User: The target is 3-deoxy-D-manno-octulosonate 8-phosphate phosphatase from Cytobacillus.

Target sequence: MKNIRLIVLDVDGVLTDGKLLLSSSGEEVKAFHVHDGMGISLAKFVGIEVAIITGRRSAAVEKRAGELNINYVQQGVKDKVSALLQLAGEVDIDVNQMCYIGDDLNDIEAMNMVGLAACPANAIEEVKQEAEIVAERMGGNGAVREIIESILRQSFDYTALVKDFLIQQAVRQ

Starting minibinder: STPPQREERKLLIKVRTAQLEVEYRQRKVARDRRARDYESLAENEEELRKARAWLVSAQAALAAFLRRVA

Backbone model:
Amino acid sequence: MKNIRLIVLDVDGVLTDGKLLLSSSGEEVKAFHVHDGMGISLAKFVGIEVAIITGRRSAAVEKRAGELNINYVQQGVKDKVSALLQLAGEVDIDVNQMCYIGDDLNDIEAMNMVGLAACPANAIEEVKQEAEIVAERMGGNGAVREIIESILRQSFDYTALVKDFLIQQAVRQ
Amino acid sequence: STPPQREERKLLIKVRTAQLEVEYRQRKVARDRRARDYESLAENEEELRKARAWLVSAQAALAAFLRRVA
Repeated sequence: MKNIRLIVLDVDGVLTDGKLLLSSSGEEVKAFHVHDGMGISLAKFVGIEVAIITGRRSAAVEKRAGELNINYVQQGVKDKVSALLQLAGEVDIDVNQMCYIGDDLNDIEAMNMVGLAACPANAIEEVKQEAEIVAERMGGNGAVREIIESILRQSFDYTALVKDFLIQQAVRQ
Repeated sequence: STPPQREERKLLIKVRTAQLEVEYRQRKVARDRRARDYESLAENEEELRKARAWLVSAQAALAAFLRRVA
């Protein structure tokens, strides 16, 4: 497994279950899983950066990214490869040190460029065929947490990492 | 790593990233031509031109850096 320095997340079907909850006024509601949030915090604790690249625009995504201190958020993206390469230049991290978590056809080319491609259990078959990690959990139901844990267990003593993380959280509070 | 080592690595990443964009746009242009999708072709040809200019700029920056530390 590559030395992963950045994890790139799709939103719909990855951080969420892929359902779109649209109001008649065009507002979009998203449901995020708290276990994914803690997983993201753990990754950031060990210095792995996290980014979001999503084809839709949603205030909910901005709010959730703010809560989790995700500093790299691209919304309204029509070309996931172009966005990924812009991100690589911005953060000075080569794509071969990135993990990309996607679920649908428009993720495949970006997944093929990164050092680690992953997907949730609800990903389409074509995406699963390109992924090195296929989560047992569904998007919006802990898949991102599961994938992050797999990365962390490969590179760190996970039990010690969690202990240090919880100590640091208690001190900051 | 040292400050010069970090700067060189950043420049190399920029060159590699620009190279990947050129290759990506070359594939899109080829696909658009085969499909006779002239609207997409015009867009991807412009993006290819931009990517090639980016690559030239990134390569020049790397070359200038290497001359300074030689």

Advisor: Every structure and binding outcome here is computed, not measured.

User: Suppose R16P+T17S is introduced into the binder. What happens to its binding?

Advisor: It is predicted to weaken sharply. In the parent's first helix, R16 forms a salt bridge with target D94, and T17 rests against target L85. The candidate has no reliable docked position. Proline probably disrupts the helix, though this pair doesn't separate the two effects.

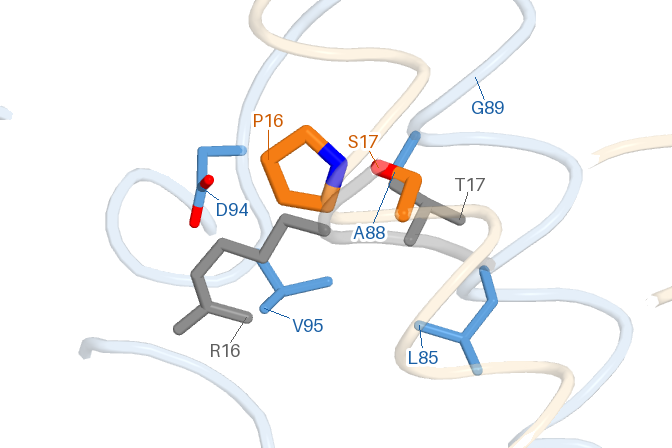
R16P+T17S near target L85 and D94, with old side chains gray, new ones orange and target residues blue. Only one of the repeated predictions is pictured each time, with dashes for its possible hydrogen bonds; the text goes by what most predictions agree on, which may be fewer bonds.

User: Would L20Y make the binder better?

Advisor: Probably not; it looks far worse. Binder L20 lies against target L85 and M113, and with tyrosine the modelled placement becomes uncertain. The larger, polar-tipped ring may not fit this hydrophobic patch.

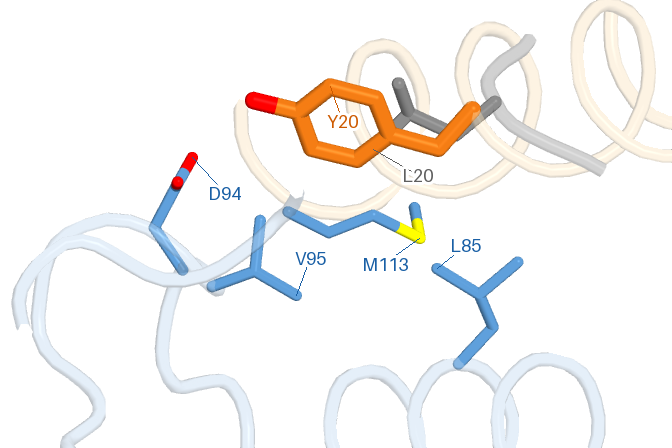
L20Y near target L85 and M113.

User: True or false: K14L+T17P would outperform the parent.

Advisor: False, it is predicted to fall far short. Binder K14 hydrogen-bonds to the backbone of target G89 and pairs with target D92. Leucine can do neither, and proline may distort the helix beside target L85. Either could explain why no dependable pose emerges.

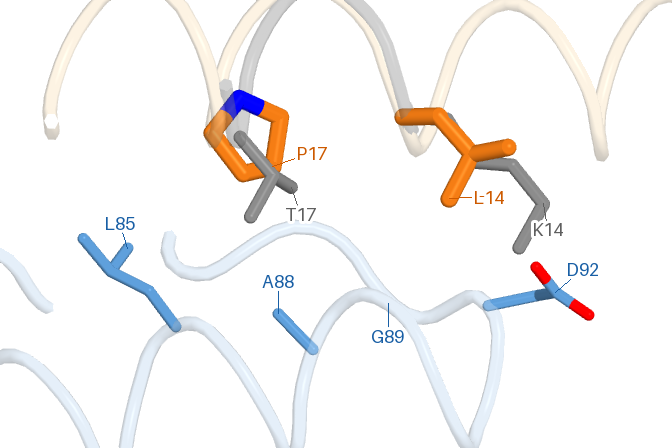
K14L+T17P laid onto the parent's pose, near target L85, G89 and D92.

User: Tell me whether K14Y affects binding.

Advisor: It seems to: predicted binding weakens, and the docking becomes uncertain. Tyrosine lacks the positive charge that suits target D92, a likely reason.

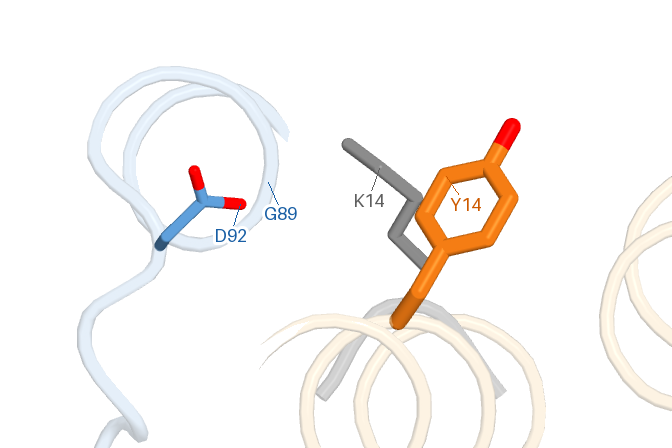
K14Y near target G89 and D92.

User: Any binding benefit from T17S?

Advisor: Yes, a predicted benefit, making this candidate the parent. Threonine presses against target L85, whereas serine only grazes L85, A88 and G89. Binder E21 now nestles against target S82, while binder L20 loses target M113. Dropping a methyl group may let the helix settle more comfortably.

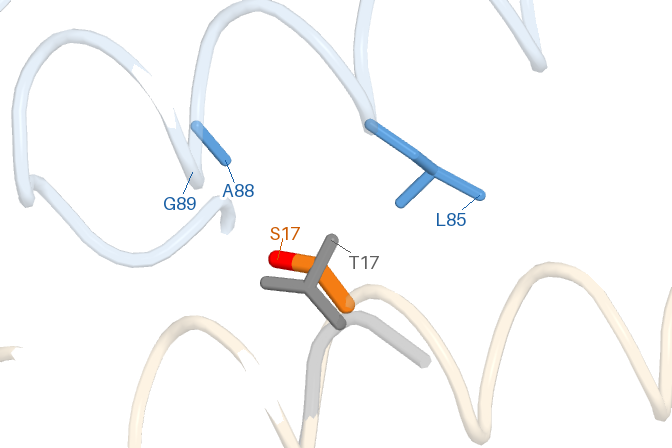
T17S near target L85, A88 and G89.

User: Suppose E21L is introduced. What happens to binding?

Advisor: It is expected to improve greatly, and the replacement carries forward. Glutamate touches target S82 and L85, hydrogen-bonding to S82. Leucine gives up that bond but keeps both neighbors. It probably suits the nonpolar L85 better and avoids the cost of partly burying a charge.

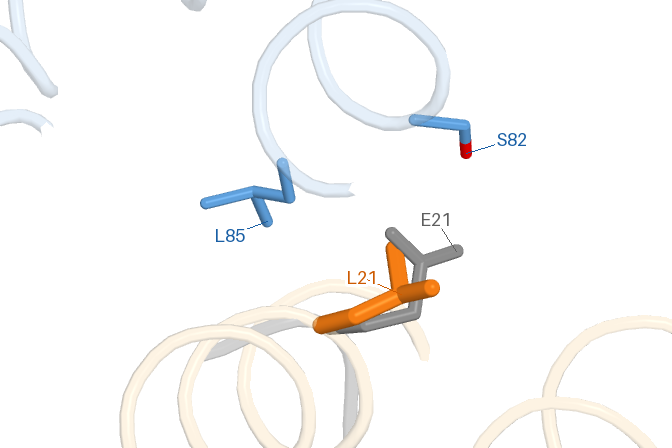
E21L near target S82 and L85.

User: Would R9L make the binder better?

Advisor: Probably not; it looks much worse. Binder R9 has no consistent target contact, while leucine just brushes target L105 in a different pose. The local contacts don't explain so large a loss.

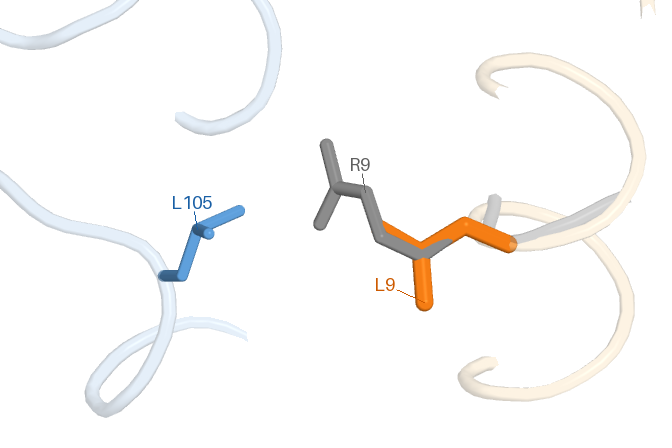
R9L near target L105, with the parent laid onto the new pose.

User: True or false: K14D+R16H would outperform the parent.

Advisor: False, it is predicted to underperform. Aspartate loses lysine's bonds to target G89 and D92. Histidine still touches target D94, but with a hydrogen bond instead of a salt bridge. Other contacts rearrange too, with binder W54 leaving target L85. Removing positive charge beside this acidic loop is probably costly.

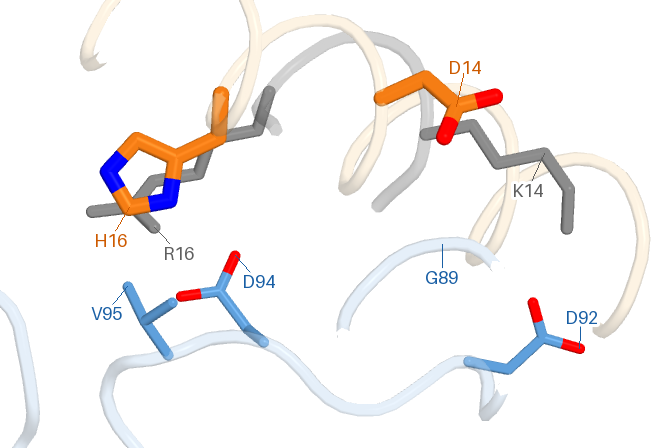
K14D+R16H near target G89, D92 and D94.

User: Tell me whether L20I+W54M affects binding.

Advisor: It seems to: modelled binding weakens greatly. Isoleucine keeps target L85 and adds M113, but methionine, on the binder's second helix, loses tryptophan's contacts with target L85 and Q86. The pose shifts, and binder K14 loses both its bonds. The missing broad ring or isoleucine's different branching could be responsible.

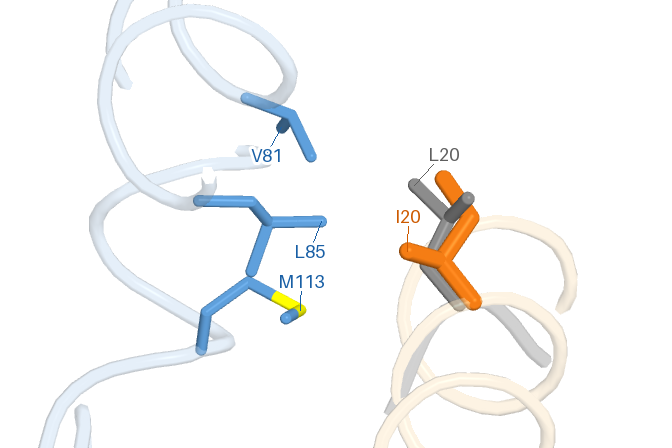
L20I near target V81, L85 and M113, with the parent laid onto the new pose.

User: Any binding benefit from L12R+R25F?

Advisor: Yes, a predicted benefit, and both replacements join the parent. Binder position 12 makes no lasting target contact either way. At 25, a salt bridge to target D79 and a hydrogen bond to target S82 give way to a ring lying against S82. Binder K28 switches its salt bridge from target E109 to D79. Added packing with D79 still paired may explain the gain, though neither replacement is tested alone.

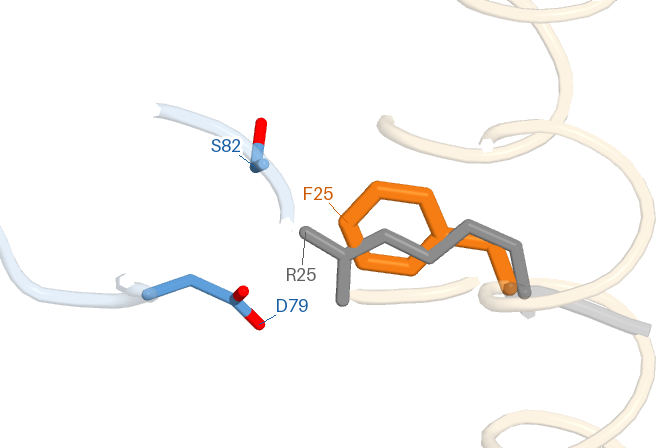
R25F near target D79 and S82.

User: Suppose F25W+W54R is introduced. What happens to binding?

Advisor: It is predicted to weaken. The larger ring at binder position 25 reaches target D79 as well as S82, but arginine at 54 keeps only target Q86, losing L85. Target M113 also trades binder Y24 for L20. Uncovering L85 may outweigh the added contact.

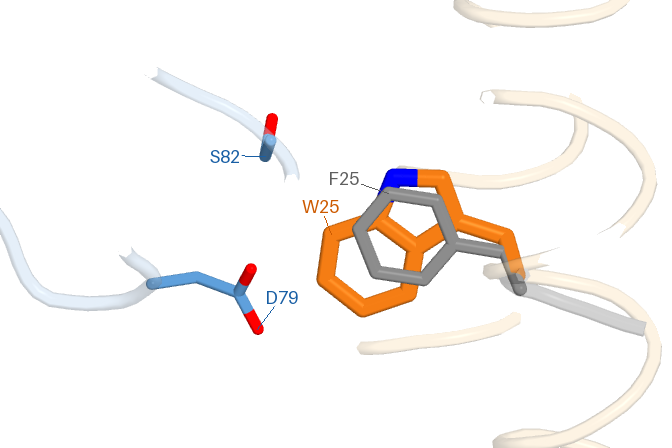
F25W near target D79 and S82.

User: Would I13E+L20Q make the binder better?

Advisor: Probably not; it looks far worse. Binder I13 lies along target D92, I93 and D94, whereas glutamate rests only on D92 and brings a like charge near D94. Glutamine still meets target L85, but is polar where leucine is hydrophobic. Both mismatches may contribute.

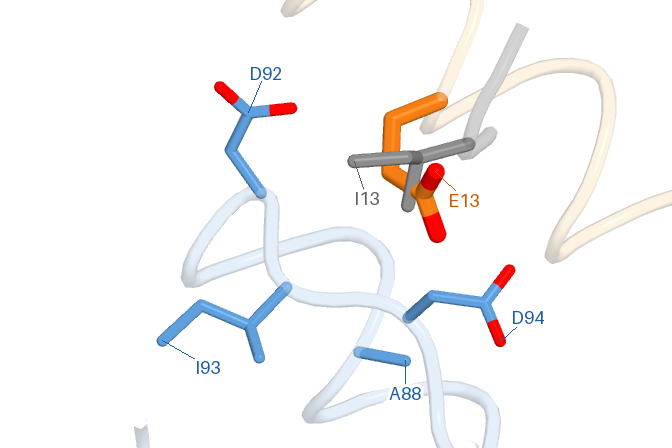
I13E near target D92, I93 and D94.

User: True or false: L21A would outperform the parent.

Advisor: False, it is expected to bind much more weakly. Leucine covers target S82 and L85, while alanine scarcely reaches L85. A new hydrogen bond from binder Y24 to target E109 apparently cannot compensate. Being nonpolar seems insufficient here without enough bulk.

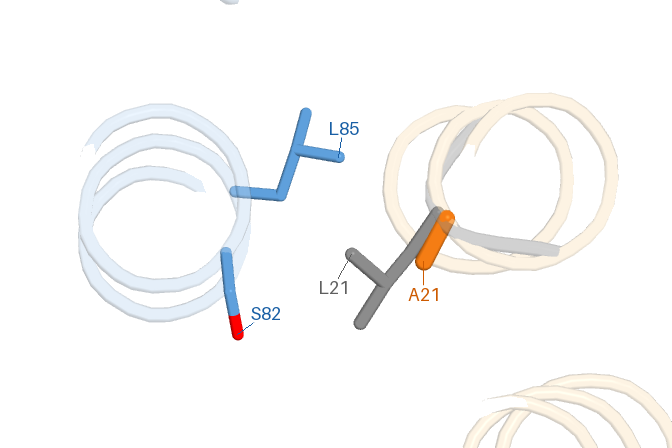
L21A near target S82 and L85.

User: Tell me whether R16H+F25G affects binding.

Advisor: It seems to: predicted binding weakens. Histidine reduces the salt bridge and packing at target D94 to a hydrogen bond. Glycine gives up target S82 and may loosen the helix, and binder W54 loses target L85. Each replacement's share is unclear.

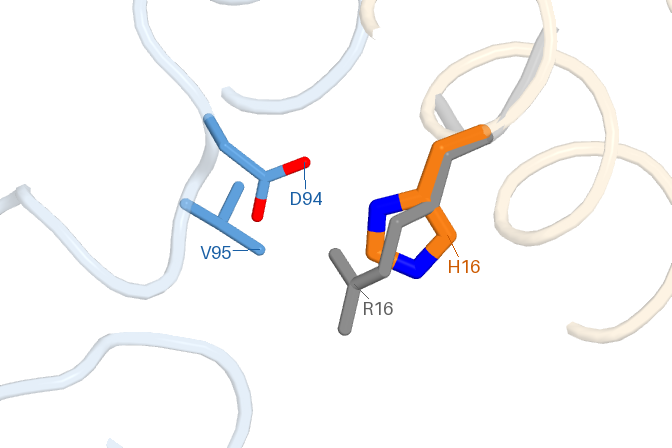
R16H near target D94 and V95.

User: Any binding benefit from K28R?

Advisor: No predicted benefit or harm, so the parent stays. The salt bridge moves from target D79 to E109, and binder Y24 loses target M113. One acidic partner may serve about as well as the other.

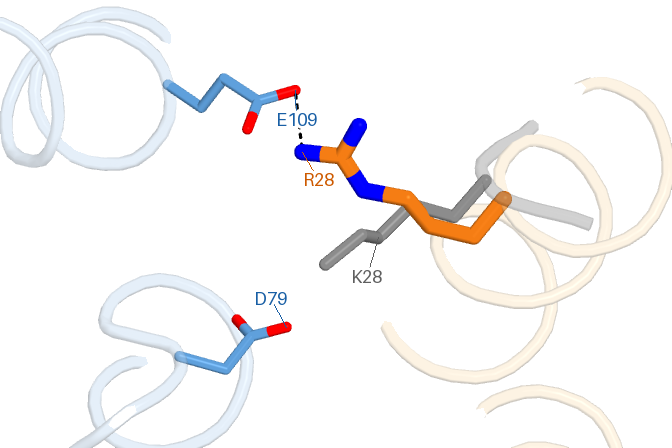
K28R near target D79 and E109.

User: Suppose I13V is introduced. What happens to binding?

Advisor: Little change is predicted, and the parent stays. Valine keeps isoleucine's contacts with target D92, I93 and D94, while binder W54 gains target G89. The smaller branched side chain appears sufficient.

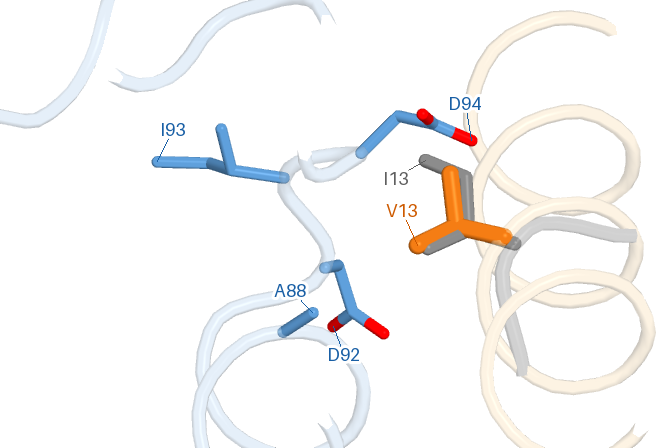
I13V near target D92, I93 and D94.

User: Would K14Q+W54V make the binder better?

Advisor: Probably not; it looks much worse. Glutamine only skims target G89, losing lysine's hydrogen bond there and its salt bridge to target D92. Valine lacks tryptophan's reach to target L85 and Q86. Both losses plausibly matter.

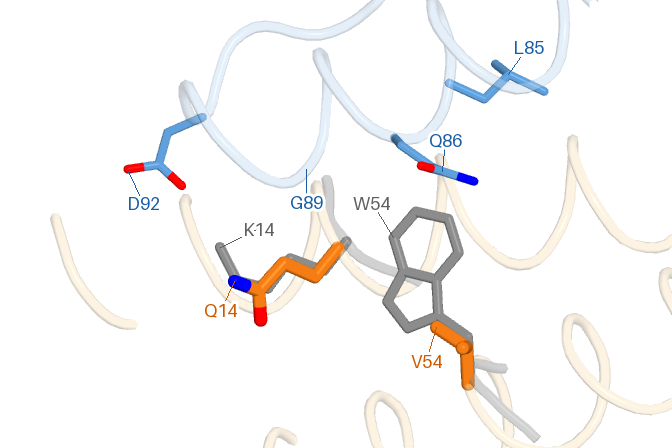
K14Q+W54V near target L85, Q86, G89 and D92.

User: Which candidate is best overall?

Advisor: The one carrying L12R+T17S+E21L+R25F, predicted to bind far better than the start, with a confidently modelled interface.

Its sequence: STPPQREERKLRIKVRSAQLLVEYFQRKVARDRRARDYESLAENEEELRKARAWLVSAQAALAAFLRRVA

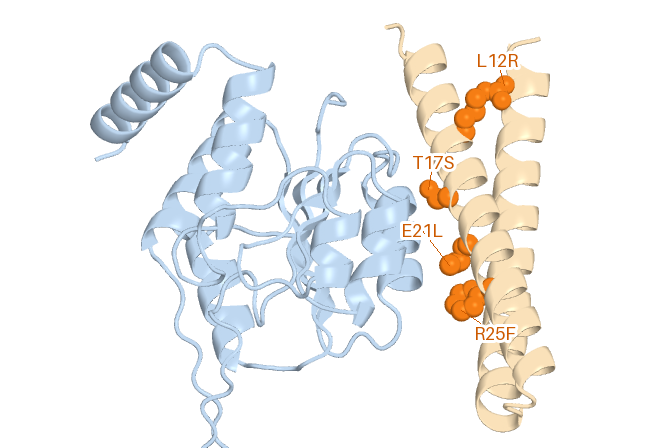
The whole final complex, target pale blue and binder pale orange, with side chains that differ from the start as orange spheres.

User: What does this target want from a binder?

Advisor: The predictions favor hydrophobic cover over the target helix bearing S82, L85 and Q86, supplied by binder L20, L21, F25 and W54. The case for L21 is clearest, while support for F25 and W54 comes from paired replacements. Nearby, at binder position 17, serine is favored over threonine.

Around that patch, they favor positive charges facing the target's acidic loop residues: binder K14 with target D92, binder R16 with target D94, and lysine or arginine at binder position 28 with target D79 or E109. Binder position 13 accepts isoleucine or valine. Binder Y24 hydrogen-bonds to target D79 and touches target V81 and M113, though no candidate tests it.

On the binder, they disfavor tyrosine at 14 or 20, glutamate or alanine at 21, and leucine at 9, despite R9's lack of steady contact. Paired replacements also argue against proline within the first helix, acidic side chains facing target D92 and D94, and giving up the binder's tryptophan at 54.